# Fitting an antibody Fv to a helical face of glutaredoxin

A surface that mixes charged and oily side chains poses a chemical problem: a binder must cover the hydrophobic parts without stranding polar groups away from water. This site on a flowering-plant glutaredoxin is such a surface. Its helices set lysine, arginine and glutamine beside leucine, isoleucine and tyrosine, with a loop at one edge.

Target sequence: MGSSFSSNTMSKEDMENARKKAEEIAASAPVVVFSKTYCGYCKRVKQLLTQLGAAFKVVELDEESDGSEIQAALAQWTGQRTVPNVFIGGKHIGGCDTVIEKYQKGELLPLLNEAGAIANNSAQL

Starting antibody Fv: VH: QVQLQQWGAGLLKPSETLSLTCAVYGGSLIGYIWSWIRQPPGKGLEWIGEIFAGILKNYNPSLKSRVTMSVDTSKNQFSLKVSSVTAADTAVYFCARHLLSGPGDDVWGKGTTVTVSS VL: QSVLTQPPSASGTPGQRVSISCSGSSSNLESEDVWWYQQLPGTAPKLLIFDNNKRPSGVPDRFSGSKSGTSASLAISGLRSEDEADYYCAAESTDPQSVVFGTGTKVTVL

Backbone model:
Amino acid sequence: MGSSFSSNTMSKEDMENARKKAEEIAASAPVVVFSKTYCGYCKRVKQLLTQLGAAFKVVELDEESDGSEIQAALAQWTGQRTVPNVFIGGKHIGGCDTVIEKYQKGELLPLLNEAGAIANNSAQL
Amino acid sequence: QVQLQQWGAGLLKPSETLSLTCAVYGGSLIGYIWSWIRQPPGKGLEWIGEIFAGILKNYNPSLKSRVTMSVDTSKNQFSLKVSSVTAADTAVYFCARHLLSGPGDDVWGKGTTVTVSS
Amino acid sequence: QSVLTQPPSASGTPGQRVSISCSGSSSNLESEDVWWYQQLPGTAPKLLIFDNNKRPSGVPDRFSGSKSGTSASLAISGLRSEDEADYYCAAESTDPQSVVFGTGTKVTVL
Repeated sequence: MGSSFSSNTMSKEDMENARKKAEEIAASAPVVVFSKTYCGYCKRVKQLLTQLGAAFKVVELDEESDGSEIQAALAQWTGQRTVPNVFIGGKHIGGCDTVIEKYQKGELLPLLNEAGAIANNSAQL
Repeated sequence: QVQLQQWGAGLLKPSETLSLTCAVYGGSLIGYIWSWIRQPPGKGLEWIGEIFAGILKNYNPSLKSRVTMSVDTSKNQFSLKVSSVTAADTAVYFCARHLLSGPGDDVWGKGTTVTVSS
Repeated sequence: QSVLTQPPSASGTPGQRVSISCSGSSSNLESEDVWWYQQLPGTAPKLLIFDNNKRPSGVPDRFSGSKSGTSASLAISGLRSEDEADYYCAAESTDPQSVVFGTGTKVTVL
């Protein structure tokens, strides 16, 4: 167990505002990646999505003035405190290991297609 | 706790292909970045490359034309090949997980000495 | 040029402070965090510092790091004989996507 605190340091109002913002961002594109610019796994997940032909939106939490609040809200909402934190079709998919596992099982591309992230996706005819 | 065990041929002739394998124990291969690093005798560390998801590969530009990395998920192993070796490829070779990725999760193999005869 | 340059050696007597510089470029340290590794003779490298200035659990607080612009520094305060080792900085580079190790610094305890 690490040395991190488990206590909530945000006010209830601040957490509610951050939660709403996180939900809006997560729904704002077929794929949304909450990321940090210096995160090695974030970079590789973005490279993988690009190699698969997916369009995705990136939010670099270390460049956002409220990035730490958004990350705390993501943790409360999804149970995931880490980046990358990936959403497809507005649904929480998970971090790096979950994305890769879904790819290896043949589950990731269908999710990307259903969300309309792939250029030749016919989900909306 | 994750442990890495590595092996491969330690003595090669010029022009042969170096082949090393790293087995992952106590953890999953999936979802992590797996790296090879080498260190010639008396010299510094040189990153060789990495593999992510079995398909995303990044290689040291100075070695890229000779390097191939691969994954065998059924055996929970990843591998390095270096073609057309010369004496300059003589080094200790390390496999690693999470290179430059996370606190306390940076796991290295113990190293494999590879000597290329002159 | 994706090179992290370190002095080849540094030395001090027990109790002194030793600093090791790491000079990079716009393709690495300008935008990327620095990691520091300690390598004792005959062993694999061990992570000392991550994210410029943070220590993994079990690394003494006499090891500290900093980064400014394209330069980074590792400091060892209260130098001890077991600190005699090789030290490497490392960072990701974006040209192309890769990892670059520093040239290495041998620390000698006199």

Binder residues are labelled heavy or light, and numbering runs sequentially along each chain instead of following an antibody scheme. All structures and outcomes here are computed, and none has been confirmed by experiment.

In the starting model, heavy F52, A53, I55 and L56 of CDR-H2 lie across the target helices. Heavy E50 forms a salt bridge with target R44, light E32 with target K43, and light E92 with both. Each round mutates the current lead, the best design so far, and is judged against it.

## Round 1: S to H at light position 31

The binder bearing this mutation is predicted to stick to the target better than the starting design. Neither serine nor histidine makes a consistent target contact from this CDR-L1 position, and heavy I30 loses its contact with target I100. The contacts do not explain the gain. The variant becomes the current lead.

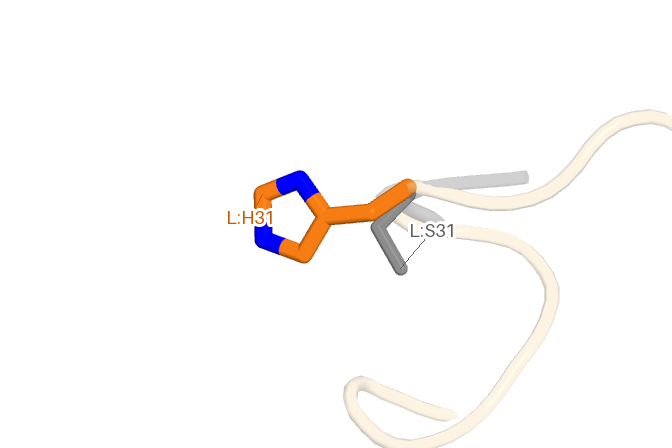
S to H at light position 31, with the old side chain gray and the new one orange; target residues, blue in close-ups, are too distant to appear. In every panel, a dashed line is a polar contact in that particular model; the text follows the consensus of the predictions, so the two can differ.

## Round 2: I to T at heavy position 33

The predicted binding verdict on this mutation is much worse. The isoleucine, in CDR-H1, rests against target R44, whereas the threonine variant cannot be placed reliably on the target. Threonine is shorter and more polar, so it probably covers the hydrocarbon stem of the arginine poorly. Isoleucine stays.

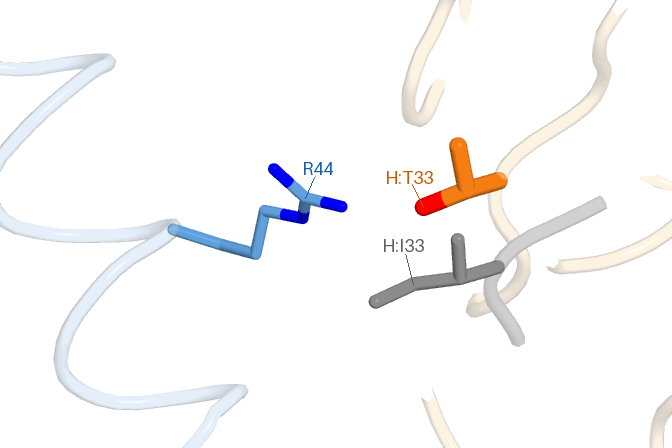
I to T at heavy position 33, with target R44.

## Round 3: E to W at light position 92

In terms of predicted binding, this mutation is neither a gain nor a loss. The CDR-L3 glutamate gives up its salt bridges to target K43 and R44, and tryptophan lies against both residues and target G40. The binder shifts: heavy F52 leaves target C96 and meets Q47, while heavy L56 reaches target L48 and Q51. The new packing may offset the lost charge pairing. The current lead keeps glutamate.

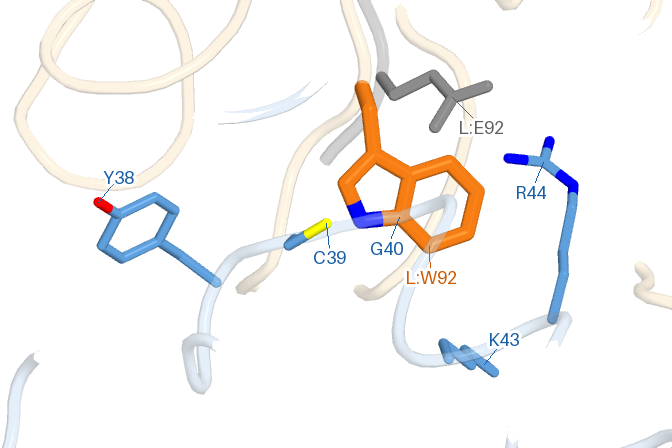
E to W at light position 92, with the old binder laid onto the new pose beside target G40, K43 and R44.

## Round 4: I to W at heavy position 55

This mutation is favorable for predicted binding. Isoleucine touches target L48 and Y103, while tryptophan lies against target Q51 and Y103 and hydrogen-bonds to the tyrosine. A broad ring with a polar NH plausibly suits these partly polar neighbors.

Elsewhere, heavy I30 gains contact with target E101 and K105, the backbone of heavy G31 hydrogen-bonds to target Q104, and heavy F52 loses target C96. The benefit may therefore extend beyond the mutated residue. Heavy W55 joins light H31 in the current lead.

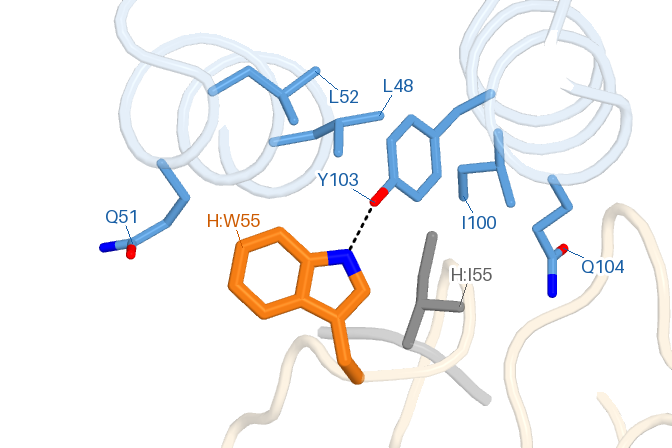
I to W at heavy position 55, with target L48, Q51, Y103 and Q104.

## Round 5: A to S at heavy position 53

With this mutation, affinity is expected to fall sharply. In the current lead the alanine sits against target Y103, but serine yields no dependable model of the complex. The added hydroxyl may crowd a snug spot or be buried without a partner. Alanine is retained.

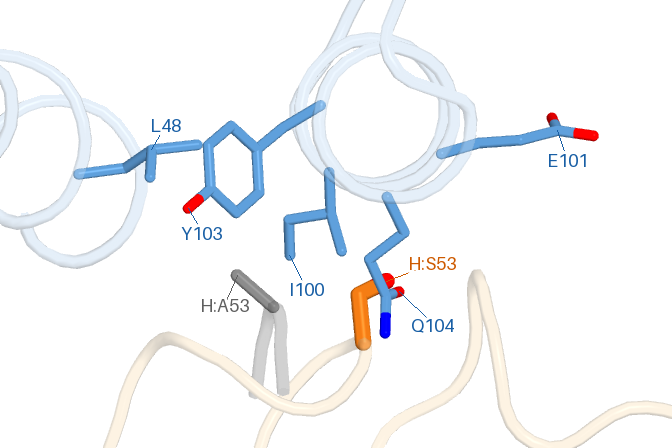
A to S at heavy position 53, laid onto the earlier pose near target I100, Y103 and Q104.

## Round 6: F to S at heavy position 52 and A to V at heavy position 53

With both mutations in place, the binder is predicted to underperform the current lead by a wide margin. Heavy F52 covers target R44, Q47 and I100, and heavy A53 meets target Y103. The variant has no convincing bound arrangement. Losing the ring could leave a gap, and branched valine could crowd its neighbors, but the effects cannot be separated. Neither mutation is kept.

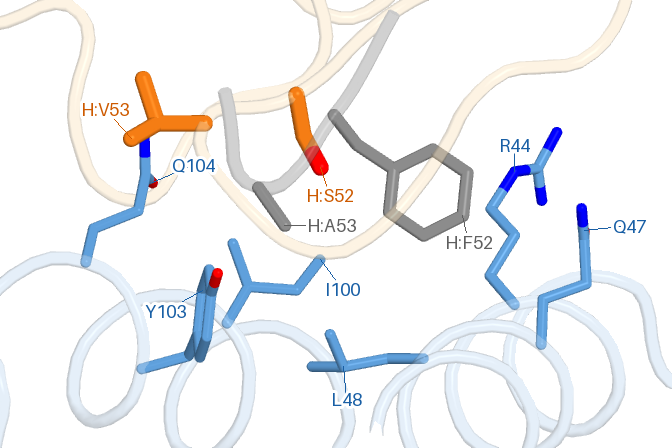
F to S at heavy position 52 and A to V at heavy position 53, laid onto the earlier pose near target R44, Q47, I100 and Y103.

## Round 7: L to S at heavy position 56

The binder bearing this mutation is predicted to hold the target far less well than the current lead. Leucine nestles against target L48 and Q51, while with serine the binder's placement becomes uncertain. A small hydroxyl side chain probably cannot replace the hydrophobic contact between two leucines. The mutation is dropped.

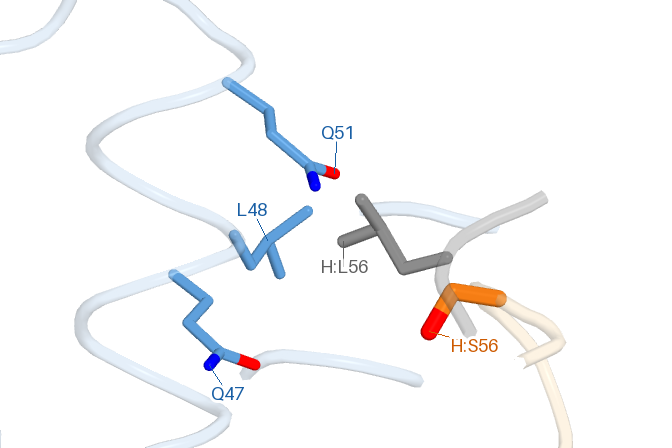
L to S at heavy position 56, with target Q47, L48 and Q51.

## Round 8: N to Y at heavy position 58 and H to L at light position 31

The computed verdict on this pair is greatly weakened binding. In the current lead, heavy N58 of CDR-H2 hydrogen-bonds to target Q47, and light H31 now rests on target Y38. No trustworthy contacts can be read for the variant. Tyrosine may be too bulky to replace the amide, or leucine may fit the target ring less well than histidine. Both mutations are discarded.

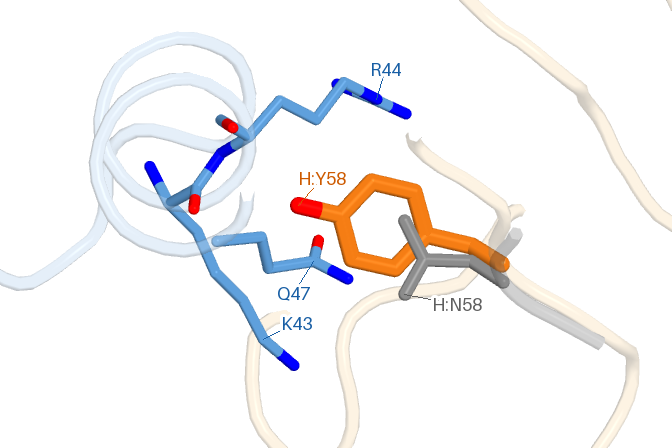
N to Y at heavy position 58, laid onto the earlier pose near target K43, R44 and Q47.

## Round 9: I to K at heavy position 33

In terms of predicted binding, this mutation is a large step backward. Isoleucine now contacts target Y41, R44 and I100, and the lysine variant finds no reliable fit. Lysine would bring positive charge next to the arginine. Together with the threonine result, this suggests a need for nonpolar bulk, and isoleucine remains.

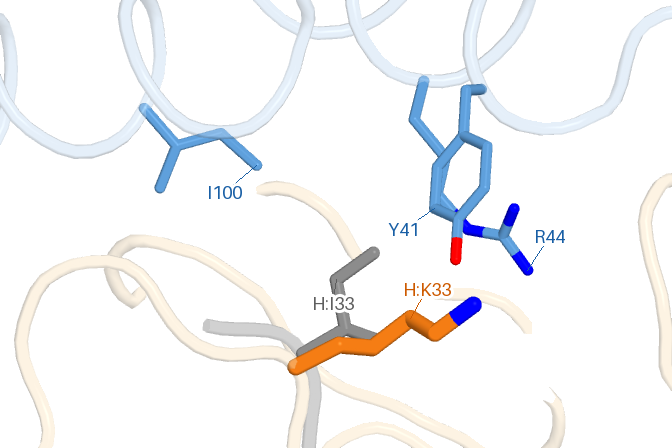
I to K at heavy position 33, laid onto the earlier pose near target Y41, R44 and I100.

## Round 10: E to K at light position 92

This mutation is strongly unfavorable for predicted binding. Glutamate pairs with target R44 in the current lead, and reversing the charge leaves the complex poorly defined. Since neutral tryptophan is tolerated in an earlier lead, repulsion from the arginine is a likelier cause than loss of the salt bridge alone. Glutamate stays.

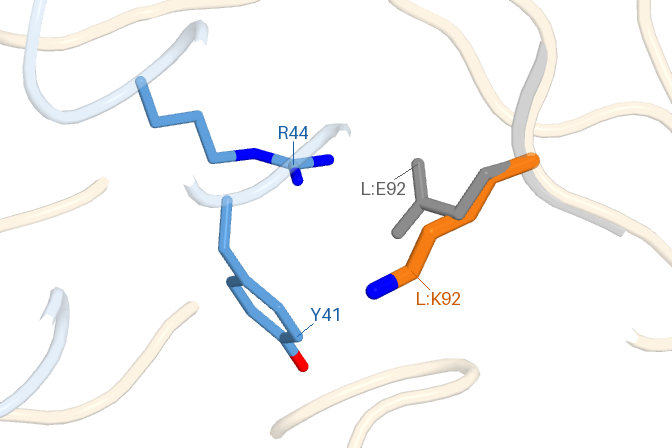
E to K at light position 92, laid onto the earlier pose near target Y41 and R44.

## Round 11: E to Q at light position 32 and Q to V at light position 97

With these two mutations, affinity is expected to rise substantially. Light E32 of CDR-L1 no longer has its starting salt bridge and only grazes target Y38, C39 and G40. Glutamine, whose amide can donate a hydrogen bond, bonds to the backbone of target Y38.

In CDR-L3, light Q97 touches target G40, whereas valine leans on target K43, plausibly along its hydrocarbon stem. Neither mutation is tested alone, so the credit belongs to the pair. Both enter the current lead.

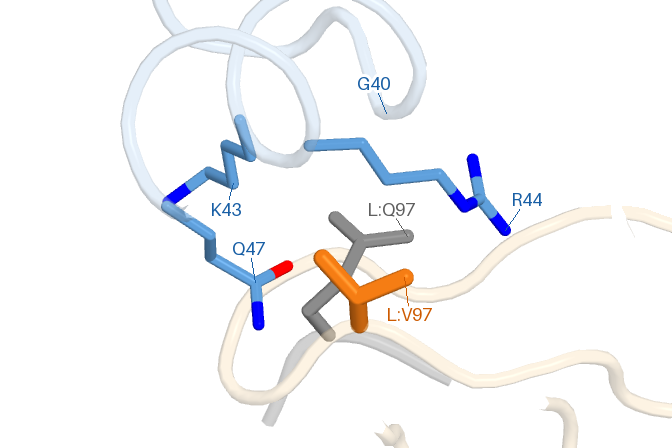
Q to V at light position 97, with target G40, K43, R44 and Q47.

## Round 12: W to T at heavy position 55

With threonine in place, the binder roughly matches the current lead in predicted binding. Tryptophan's contact with target Q51 and hydrogen bond to Y103 give way to a hydrogen bond to target Q51, and heavy L56 gains contact with target Q47. Unlike isoleucine, both residues can hydrogen-bond, which may matter more here than size. The current lead keeps tryptophan.

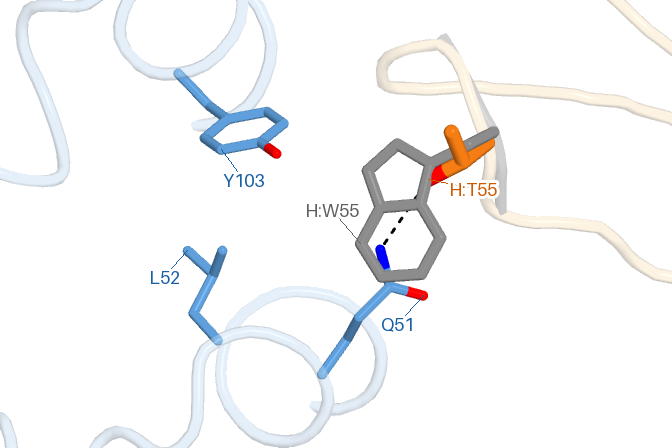
W to T at heavy position 55, with target Q51, L52 and Y103.

## Round 13: F to V at heavy position 52 and L to I at heavy position 56

The binder bearing these mutations is predicted to stick less well than the current lead. Valine keeps phenylalanine's contact with target R44 but trades Q47 for I100. Isoleucine keeps leucine's contacts with target L48 and Q51 and adds Q47. Heavy W55 also gains target L48 and L52, and light V97 gains target R44.

These added contacts do not explain the loss. Either beta-branched replacement may follow the helix surface less closely, and neither is kept.

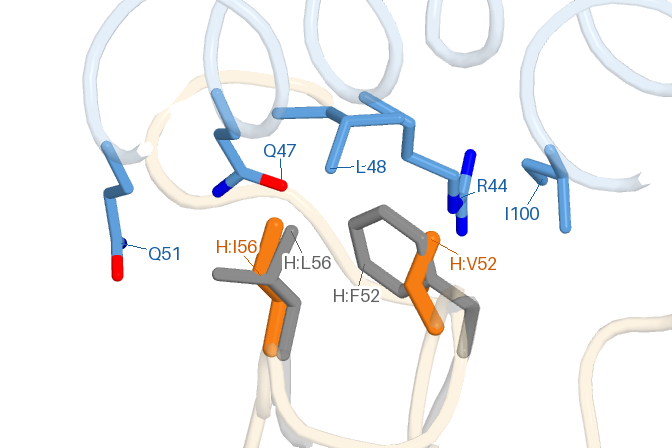
F to V at heavy position 52 and L to I at heavy position 56, with target R44, Q47, L48, Q51 and I100.

## Round 14: L to G at heavy position 99

The predicted binding verdict on this mutation is about steady. The CDR-H3 leucine has no persistent target contact, and glycine only brushes target Y41. Heavy S101 gains a hydrogen bond to target D97 without a clear net benefit. The leucine side chain seems to contribute little, and the current lead is unchanged.

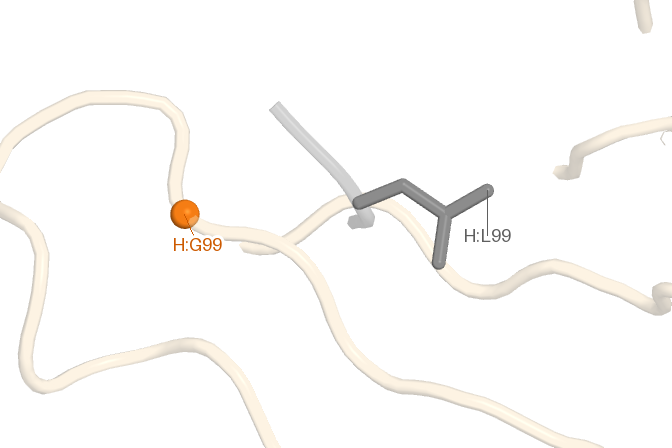
L to G at heavy position 99, with the old binder laid onto the new pose and no target residue near enough to draw.

## The resulting design

The best design overall is the lead from round 11, predicted to bind far better than the start and modelled with a confident interface. It carries I to W at heavy position 55, S to H at light position 31, E to Q at light position 32 and Q to V at light position 97.

Final sequence: VH: QVQLQQWGAGLLKPSETLSLTCAVYGGSLIGYIWSWIRQPPGKGLEWIGEIFAGWLKNYNPSLKSRVTMSVDTSKNQFSLKVSSVTAADTAVYFCARHLLSGPGDDVWGKGTTVTVSS VL: QSVLTQPPSASGTPGQRVSISCSGSSSNLEHQDVWWYQQLPGTAPKLLIFDNNKRPSGVPDRFSGSKSGTSASLAISGLRSEDEADYYCAAESTDPVSVVFGTGTKVTVL

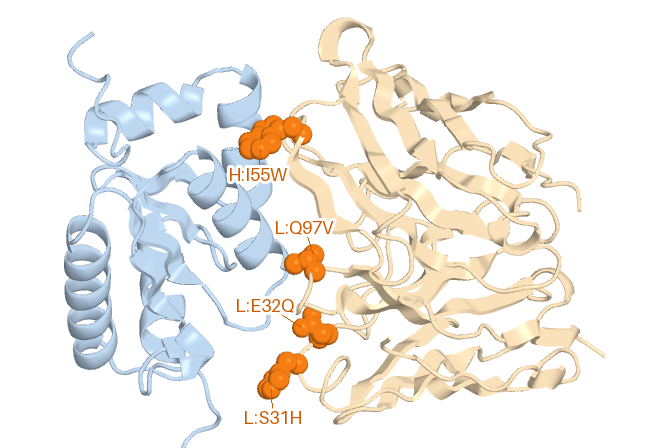
The whole final complex, with the target pale blue, the binder pale orange and the side chains that differ from the start as orange spheres.

## What this target wants from a binder

The predictions favor a closely fitted nonpolar core: heavy I33 against target Y41 and R44, aromatic heavy F52 across target R44 and Q47, small heavy A53 at target Y103, and heavy L56 on target L48 and Q51. The case for heavy F52 is less direct, because it is only mutated alongside another residue.

Around that core, the models favor polar partners. Heavy E50 and light E92 pair with target R44, although tryptophan packing can stand in at light 92. Heavy N58 and H98 hydrogen-bond to target Q47 and Y41 respectively, and heavy 55 does well with a hydrogen-bonding side chain, large or small. Near target Y38 and K43, the preference is for light H31 and the combination of light Q32 and V97.

The predictions argue against small polar residues in the core, against positive charge near target R44, and against assuming that one hydrophobic shape can replace another.